The site on phosphopantetheine adenylyltransferase posed a mixed chemical problem. A binder had to satisfy the backbone hydrogen bonds of an exposed strand, cover the hydrophobic side chains on and beside it, and accommodate charges of both signs around the rim.

Target sequence: MMSLAVFPGSFDPITLGHLDILSRASTVFDEVRILLVHNSRKQTLFTVEERLQQIKEAVAHLPKVTVDSHEGLTIQYVTDHQGQAMIRGLRGTKDFEYEMQVAAINRKFNPNVETLFLATSGEFAFISSTIVKEAAKYKQALHELVPASVIQPLQDKF

Starting minibinder, 84 residues: GKIYEQTVVFKFKEEEIKEFAAFLEDLLEEIFEAAERNGEKPDIFIFLSIDGDKYKDKISVKVKSKKASEEIREIFKEYEKRFQ

All complexes here were modelled, and the binding outcomes were predicted from them rather than measured. In the starting model, the binder's second strand paired with the target's strand at Thr115 and Phe117, while its first helix lay across target Phe96, Glu97 and Met100. Each mutant was made by substituting binder residues in the running best.

## Mutant 1: Leu28Asn

Leu28Asn replaced a first-helix leucine that rested against target Phe96. Benchmarked against the starting design, the mutant ranked lower for predicted binding and was dropped. It could not be placed reliably on the target, but a polar amide was probably a poor substitute for leucine beside an aromatic ring.

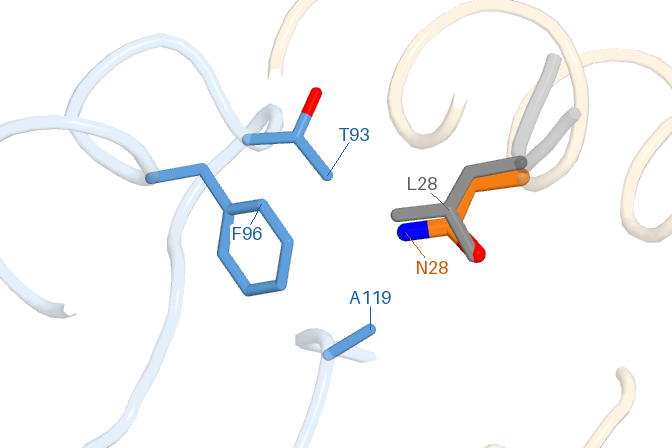
Leu28Asn near target Thr93, Phe96 and Ala119, with the old side chain gray, the new one orange and target residues blue. In every panel, a dashed line is a polar contact in that particular model; some don't hold up in repeat predictions, and the text doesn't count them.

## Mutant 2: Glu14Asp

Glu14Asp shortened an acidic first-helix residue that had no lasting contact with the target. The mutant was predicted to perform better and became the running best. Asp14 made no steady contact either, and binder Ile50 lost its packing against target Ala104 and its backbone hydrogen bond to target Arg107. The contacts did not explain the gain.

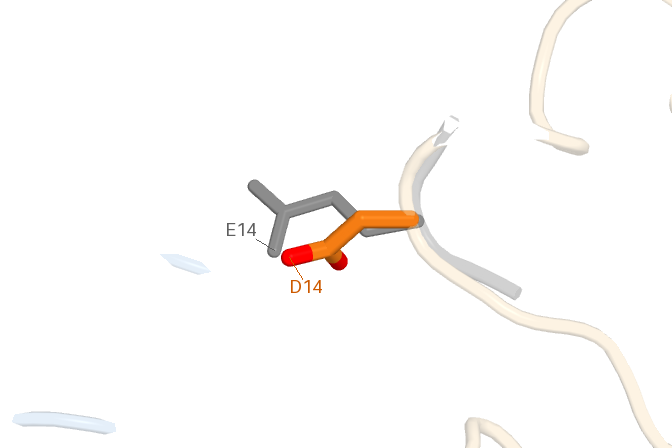
Glu14Asp, with no target residue near enough to draw.

## Mutant 3: Leu48Tyr

Leu48Tyr altered a second-strand residue that nestled against target Met100 and Phe117 and paired its backbone with target Thr115. The substitution made predicted binding much weaker, so leucine stayed. No trustworthy arrangement of the complex emerged. Tyrosine may have been too bulky here, with a hydroxyl that was costly to bury.

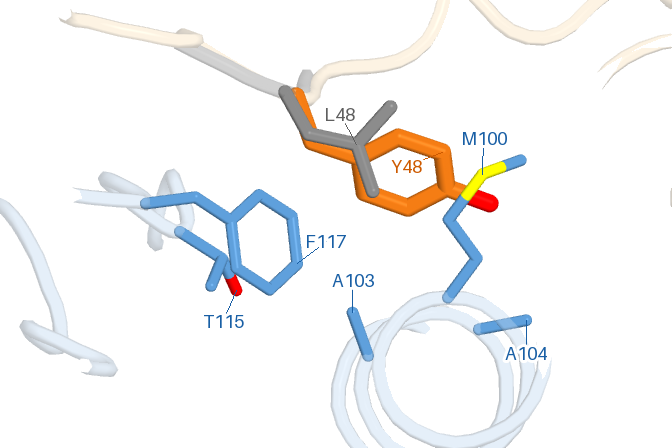
Leu48Tyr among target Met100, Ala103, Ala104, Thr115 and Phe117.

## Mutant 4: Asp43Gln

Asp43Gln neutralized a second-strand residue that formed a salt bridge with target Arg24. The modelled association seemed to hold, and the running best was unchanged. Glutamine leaned against the arginine, while binder Asp14 gained a salt bridge to target Arg107 and binder Lys41 met target Gly122. Either the original ion pair mattered little or these contacts compensated.

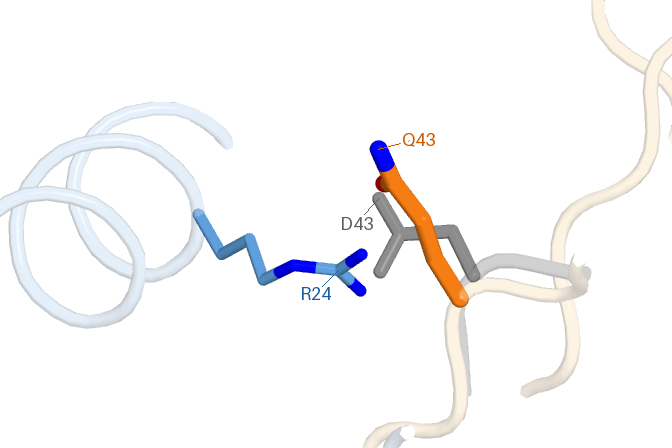
Asp43Gln beside target Arg24.

## Mutant 5: Phe45Ile

Phe45Ile removed a second-strand ring that spanned target Arg24, Val28, Leu116 and Leu118. Compared with the running best, the mutant ranked far lower for predicted binding and was discarded. Its position on the target was uncertain. Isoleucine is hydrophobic and suits strands, so the likely loss was the ring's breadth, which had bridged a target helix and strand.

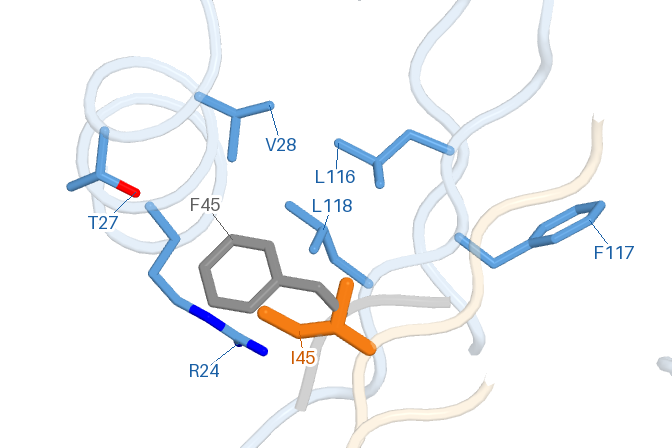
Phe45Ile facing target Arg24, Val28, Leu116 and Leu118.

## Mutant 6: Ala21Glu

Ala21Glu changed a small first-helix residue that only grazed target Thr93 and Phe96. In the prediction, the mutant performed far worse than the running best, so alanine remained. Glutamate packed against target Phe96 but also came near target Glu97. Repulsion between the two acids probably outweighed the added packing.

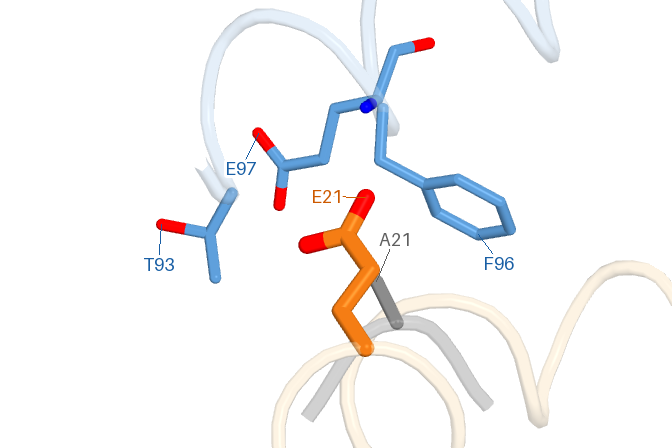
Ala21Glu near target Thr93, Phe96 and Glu97.

## Mutant 7: Leu24Met and Phe47Val

Leu24Met changed a first-helix contact with target Phe96, and Phe47Val shrank a second-strand residue covering target Val28 and Leu116. Together they made computed binding much weaker, and neither was kept. Methionine still reached target Phe96, whereas valine touched target Glu114 in place of the hydrophobic pair. Binder Glu25 also lost its hydrogen bond to target Thr93. Uncovering the hydrophobic pair was a plausible cause, though neither substitution was tested alone.

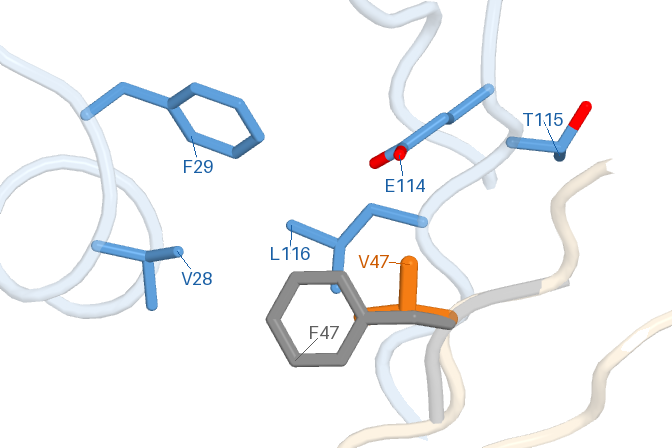
Phe47Val near target Val28, Glu114 and Leu116.

## Mutant 8: Leu48Phe and Tyr55Ile

Leu48Phe enlarged the leucine lying against target Met100 and Phe117, while Tyr55Ile replaced a third-strand ring touching target Met100, Ala104 and Arg107. With both, the predicted association seemed to deteriorate, and the pair was set aside. Phe48 kept leucine's contacts and added packing against target Ala103 and Thr115, but Ile55 lost touch with the target, and binder Phe12 left target Met100. The missing tyrosine, crowding by the new ring, or both could have been responsible.

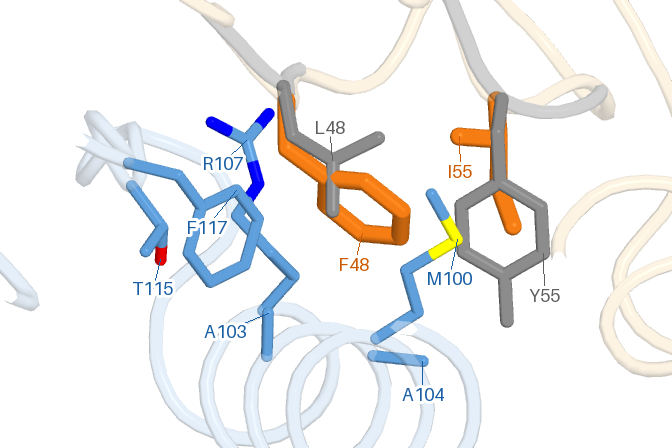
Leu48Phe and Tyr55Ile with target Met100, Ala103, Ala104, Arg107 and Phe117.

## Mutant 9: Glu29Lys

Glu29Lys reversed the charge of a first-helix residue with no persistent target contact. Set against the running best, the mutant ranked higher for predicted binding, and the substitution joined Glu14Asp. Lysine found no steady partner either, although binder Lys41 gained contact with target Gly122, and binder Phe47 replaced binder Ser49 against target Glu114. A shift in charge balance may have helped, but the contacts offered no direct explanation.

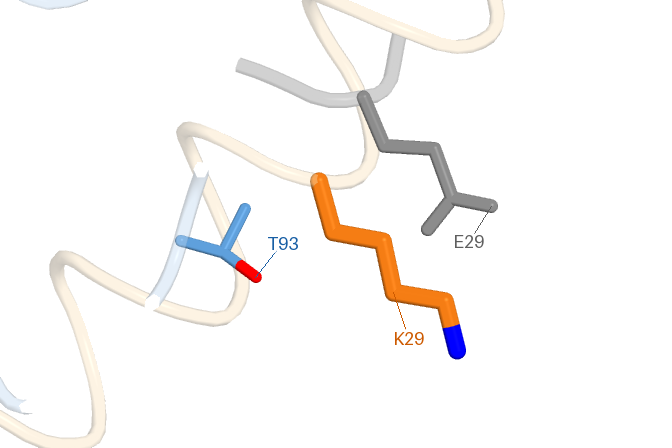
Glu29Lys with target Thr93.

## Mutant 10: Lys11Leu and Ser49Lys

Lys11Leu changed a first-strand residue without a regular target partner, and Ser49Lys lengthened a second-strand residue that brushed target Glu114. The mutant was predicted to perform worse than the running best and was not retained. Leu11 stayed unengaged, and Lys49 only skimmed the glutamate, forming no salt bridge. Binder Ile50 traded target Pro111 for Ala103. These small changes did not single out either substitution.

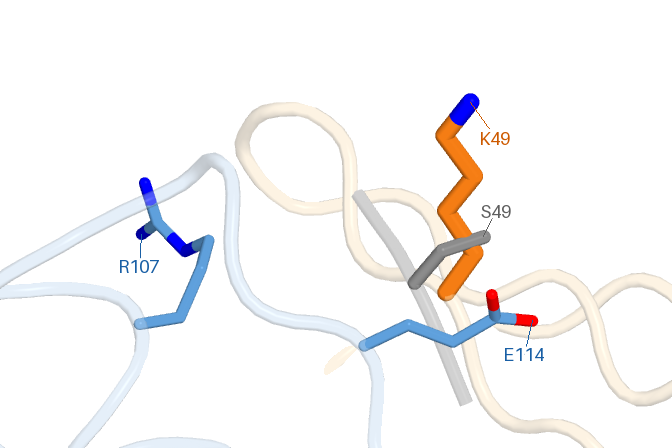
Ser49Lys near target Arg107 and Glu114.

## Mutant 11: Lys41Glu

Lys41Glu reversed the charge of a loop residue resting on target Gly122. It made predicted binding little different, so the running best stood. Glutamate kept that contact and added a hydrogen bond to the glycine's backbone, while binder Phe47 lost contact with target Glu114. An exposed hydrogen bond competes with water, which may be why it brought no clear benefit.

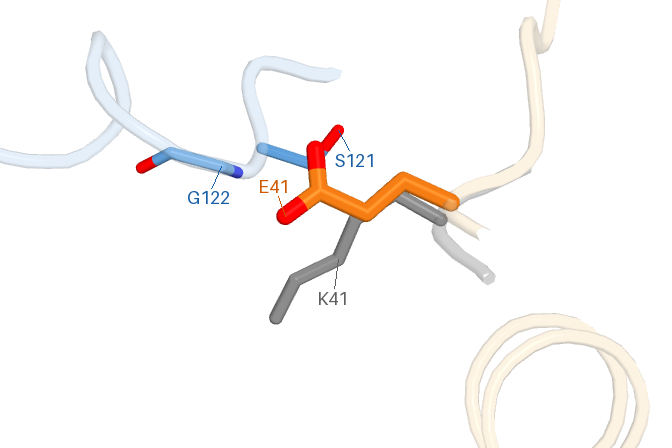
Lys41Glu beside target Ser121 and Gly122.

## Mutant 12: Asp43Asn

Asp43Asn exchanged the acid paired with target Arg24 for an amide of similar size. The computed association seemed to hold, and the running best remained in place. A hydrogen bond to the arginine replaced the salt bridge. Like the glutamine result, this suggested that the position did not need a charge.

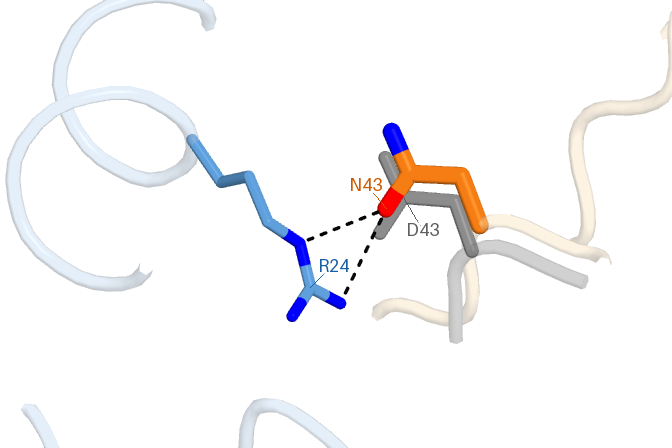
Asp43Asn beside target Arg24.

## Mutant 13: Lys41Glu and Asp43Asn

Lys41Glu and Asp43Asn together altered the loop contact with target Gly122 and the salt bridge to target Arg24. Benchmarked against the running best, the mutant ranked higher for predicted binding, and both were carried forward. Glu41 lay against the glycine, and Asn43 hydrogen-bonded to the arginine. Neither had helped alone, and no new contact explained the difference. Possibly, neutralizing binder position 43 spared Glu41 a nearby like charge.

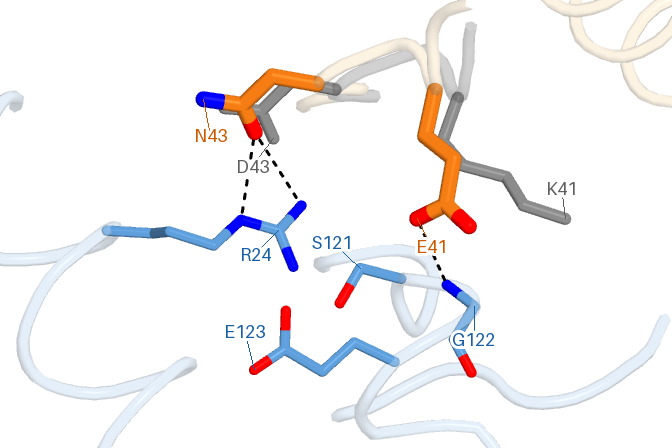
Lys41Glu and Asp43Asn with target Arg24, Ser121, Gly122 and Glu123.

## Mutant 14: Ser49Lys and Tyr79Phe

Ser49Lys replaced the serine in marginal contact with target Glu114, and Tyr79Phe removed a hydroxyl from a second-helix residue outside the interface. In the model, the mutant performed far worse than the running best, and both were dropped. Lys49 packed against target Glu114, Phe79 made no steady contact, and the binder's first helix gained packing, so the contacts did not account for the decline. Both mutants containing Lys49 fared poorly, which cast suspicion on it without isolating it.

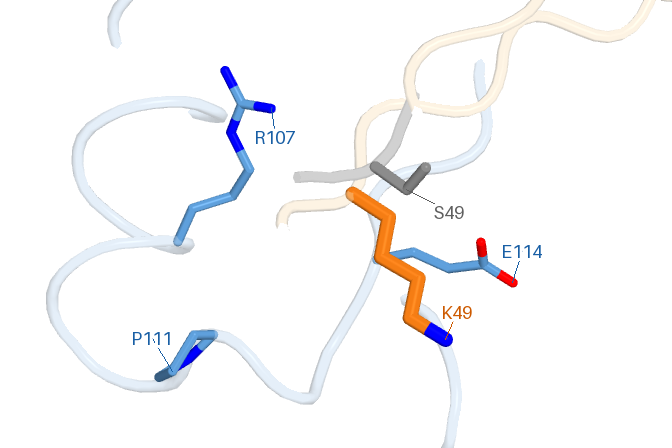
Ser49Lys near target Arg107, Pro111 and Glu114.

## Mutant 15: Asp51Gly

Asp51Gly removed a second-strand side chain that had no sustained target contact. It made predicted binding much weaker, so aspartate stayed. Glycine also lacked contacts, but the binder shifted. Its Ile44 lost a backbone hydrogen bond to target Arg24, its Phe45 left target Leu116, and its Ile50 moved from target Arg107 to Ala103 and Ala104. Glycine's flexibility may have loosened the strand carrying all three.

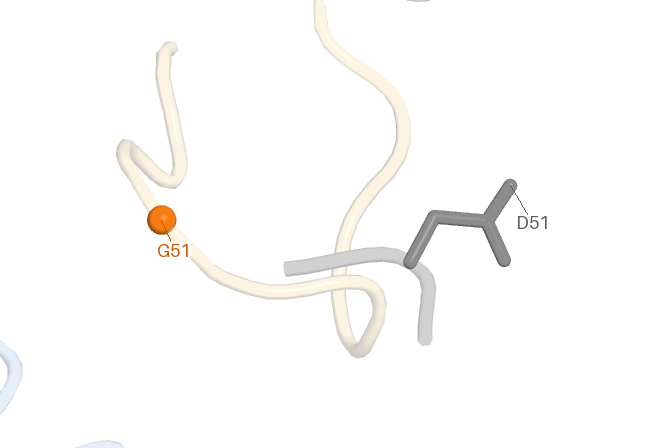
Asp51Gly, with the old binder laid onto the new pose and no target residue near enough to draw.

## The overall best

The best design was mutant 13, carrying Glu14Asp, Glu29Lys, Lys41Glu and Asp43Asn. It ranked far above the start for predicted binding, and its interface was modelled with confidence.

Final sequence: GKIYEQTVVFKFKDEEIKEFAAFLEDLLKEIFEAAERNGEEPNIFIFLSIDGDKYKDKISVKVKSKKASEEIREIFKEYEKRFQ

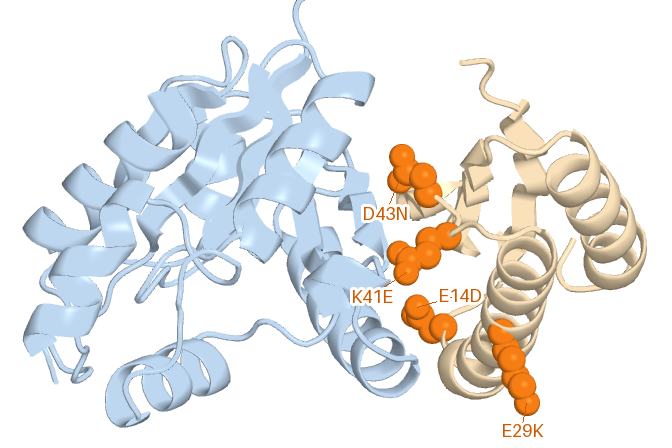
The final complex, with the target pale blue, the binder pale orange and the side chains of Glu14Asp, Glu29Lys, Lys41Glu and Asp43Asn as orange spheres.

## What the predictions favored

The predictions favored a binder strand paired through Ile46 and Leu48 with the backbone of target Phe117 and Thr115. Broad rings at binder positions 45 and 47 covered target Val28 and Leu116, while leucine at 48 and tyrosine at 55 met target Met100. On the binder's first helix, the preferred pattern was hydrophobic residues at 20, 24 and 28 near target Phe96, with a small, uncharged residue at 21. The gains came from polar positions outside this core: binder Asp14 and Lys29, for unclear reasons, and binder Glu41 combined with Asn43, facing target Gly122 and Arg24.

In the binder, the predictions argued against asparagine at 28, an acid at 21, losing the ring at 45, tyrosine at 48 and glycine at 51. Shrinking positions 47 or 55 and placing lysine at 49 also looked unfavorable, although each was tested only alongside another substitution.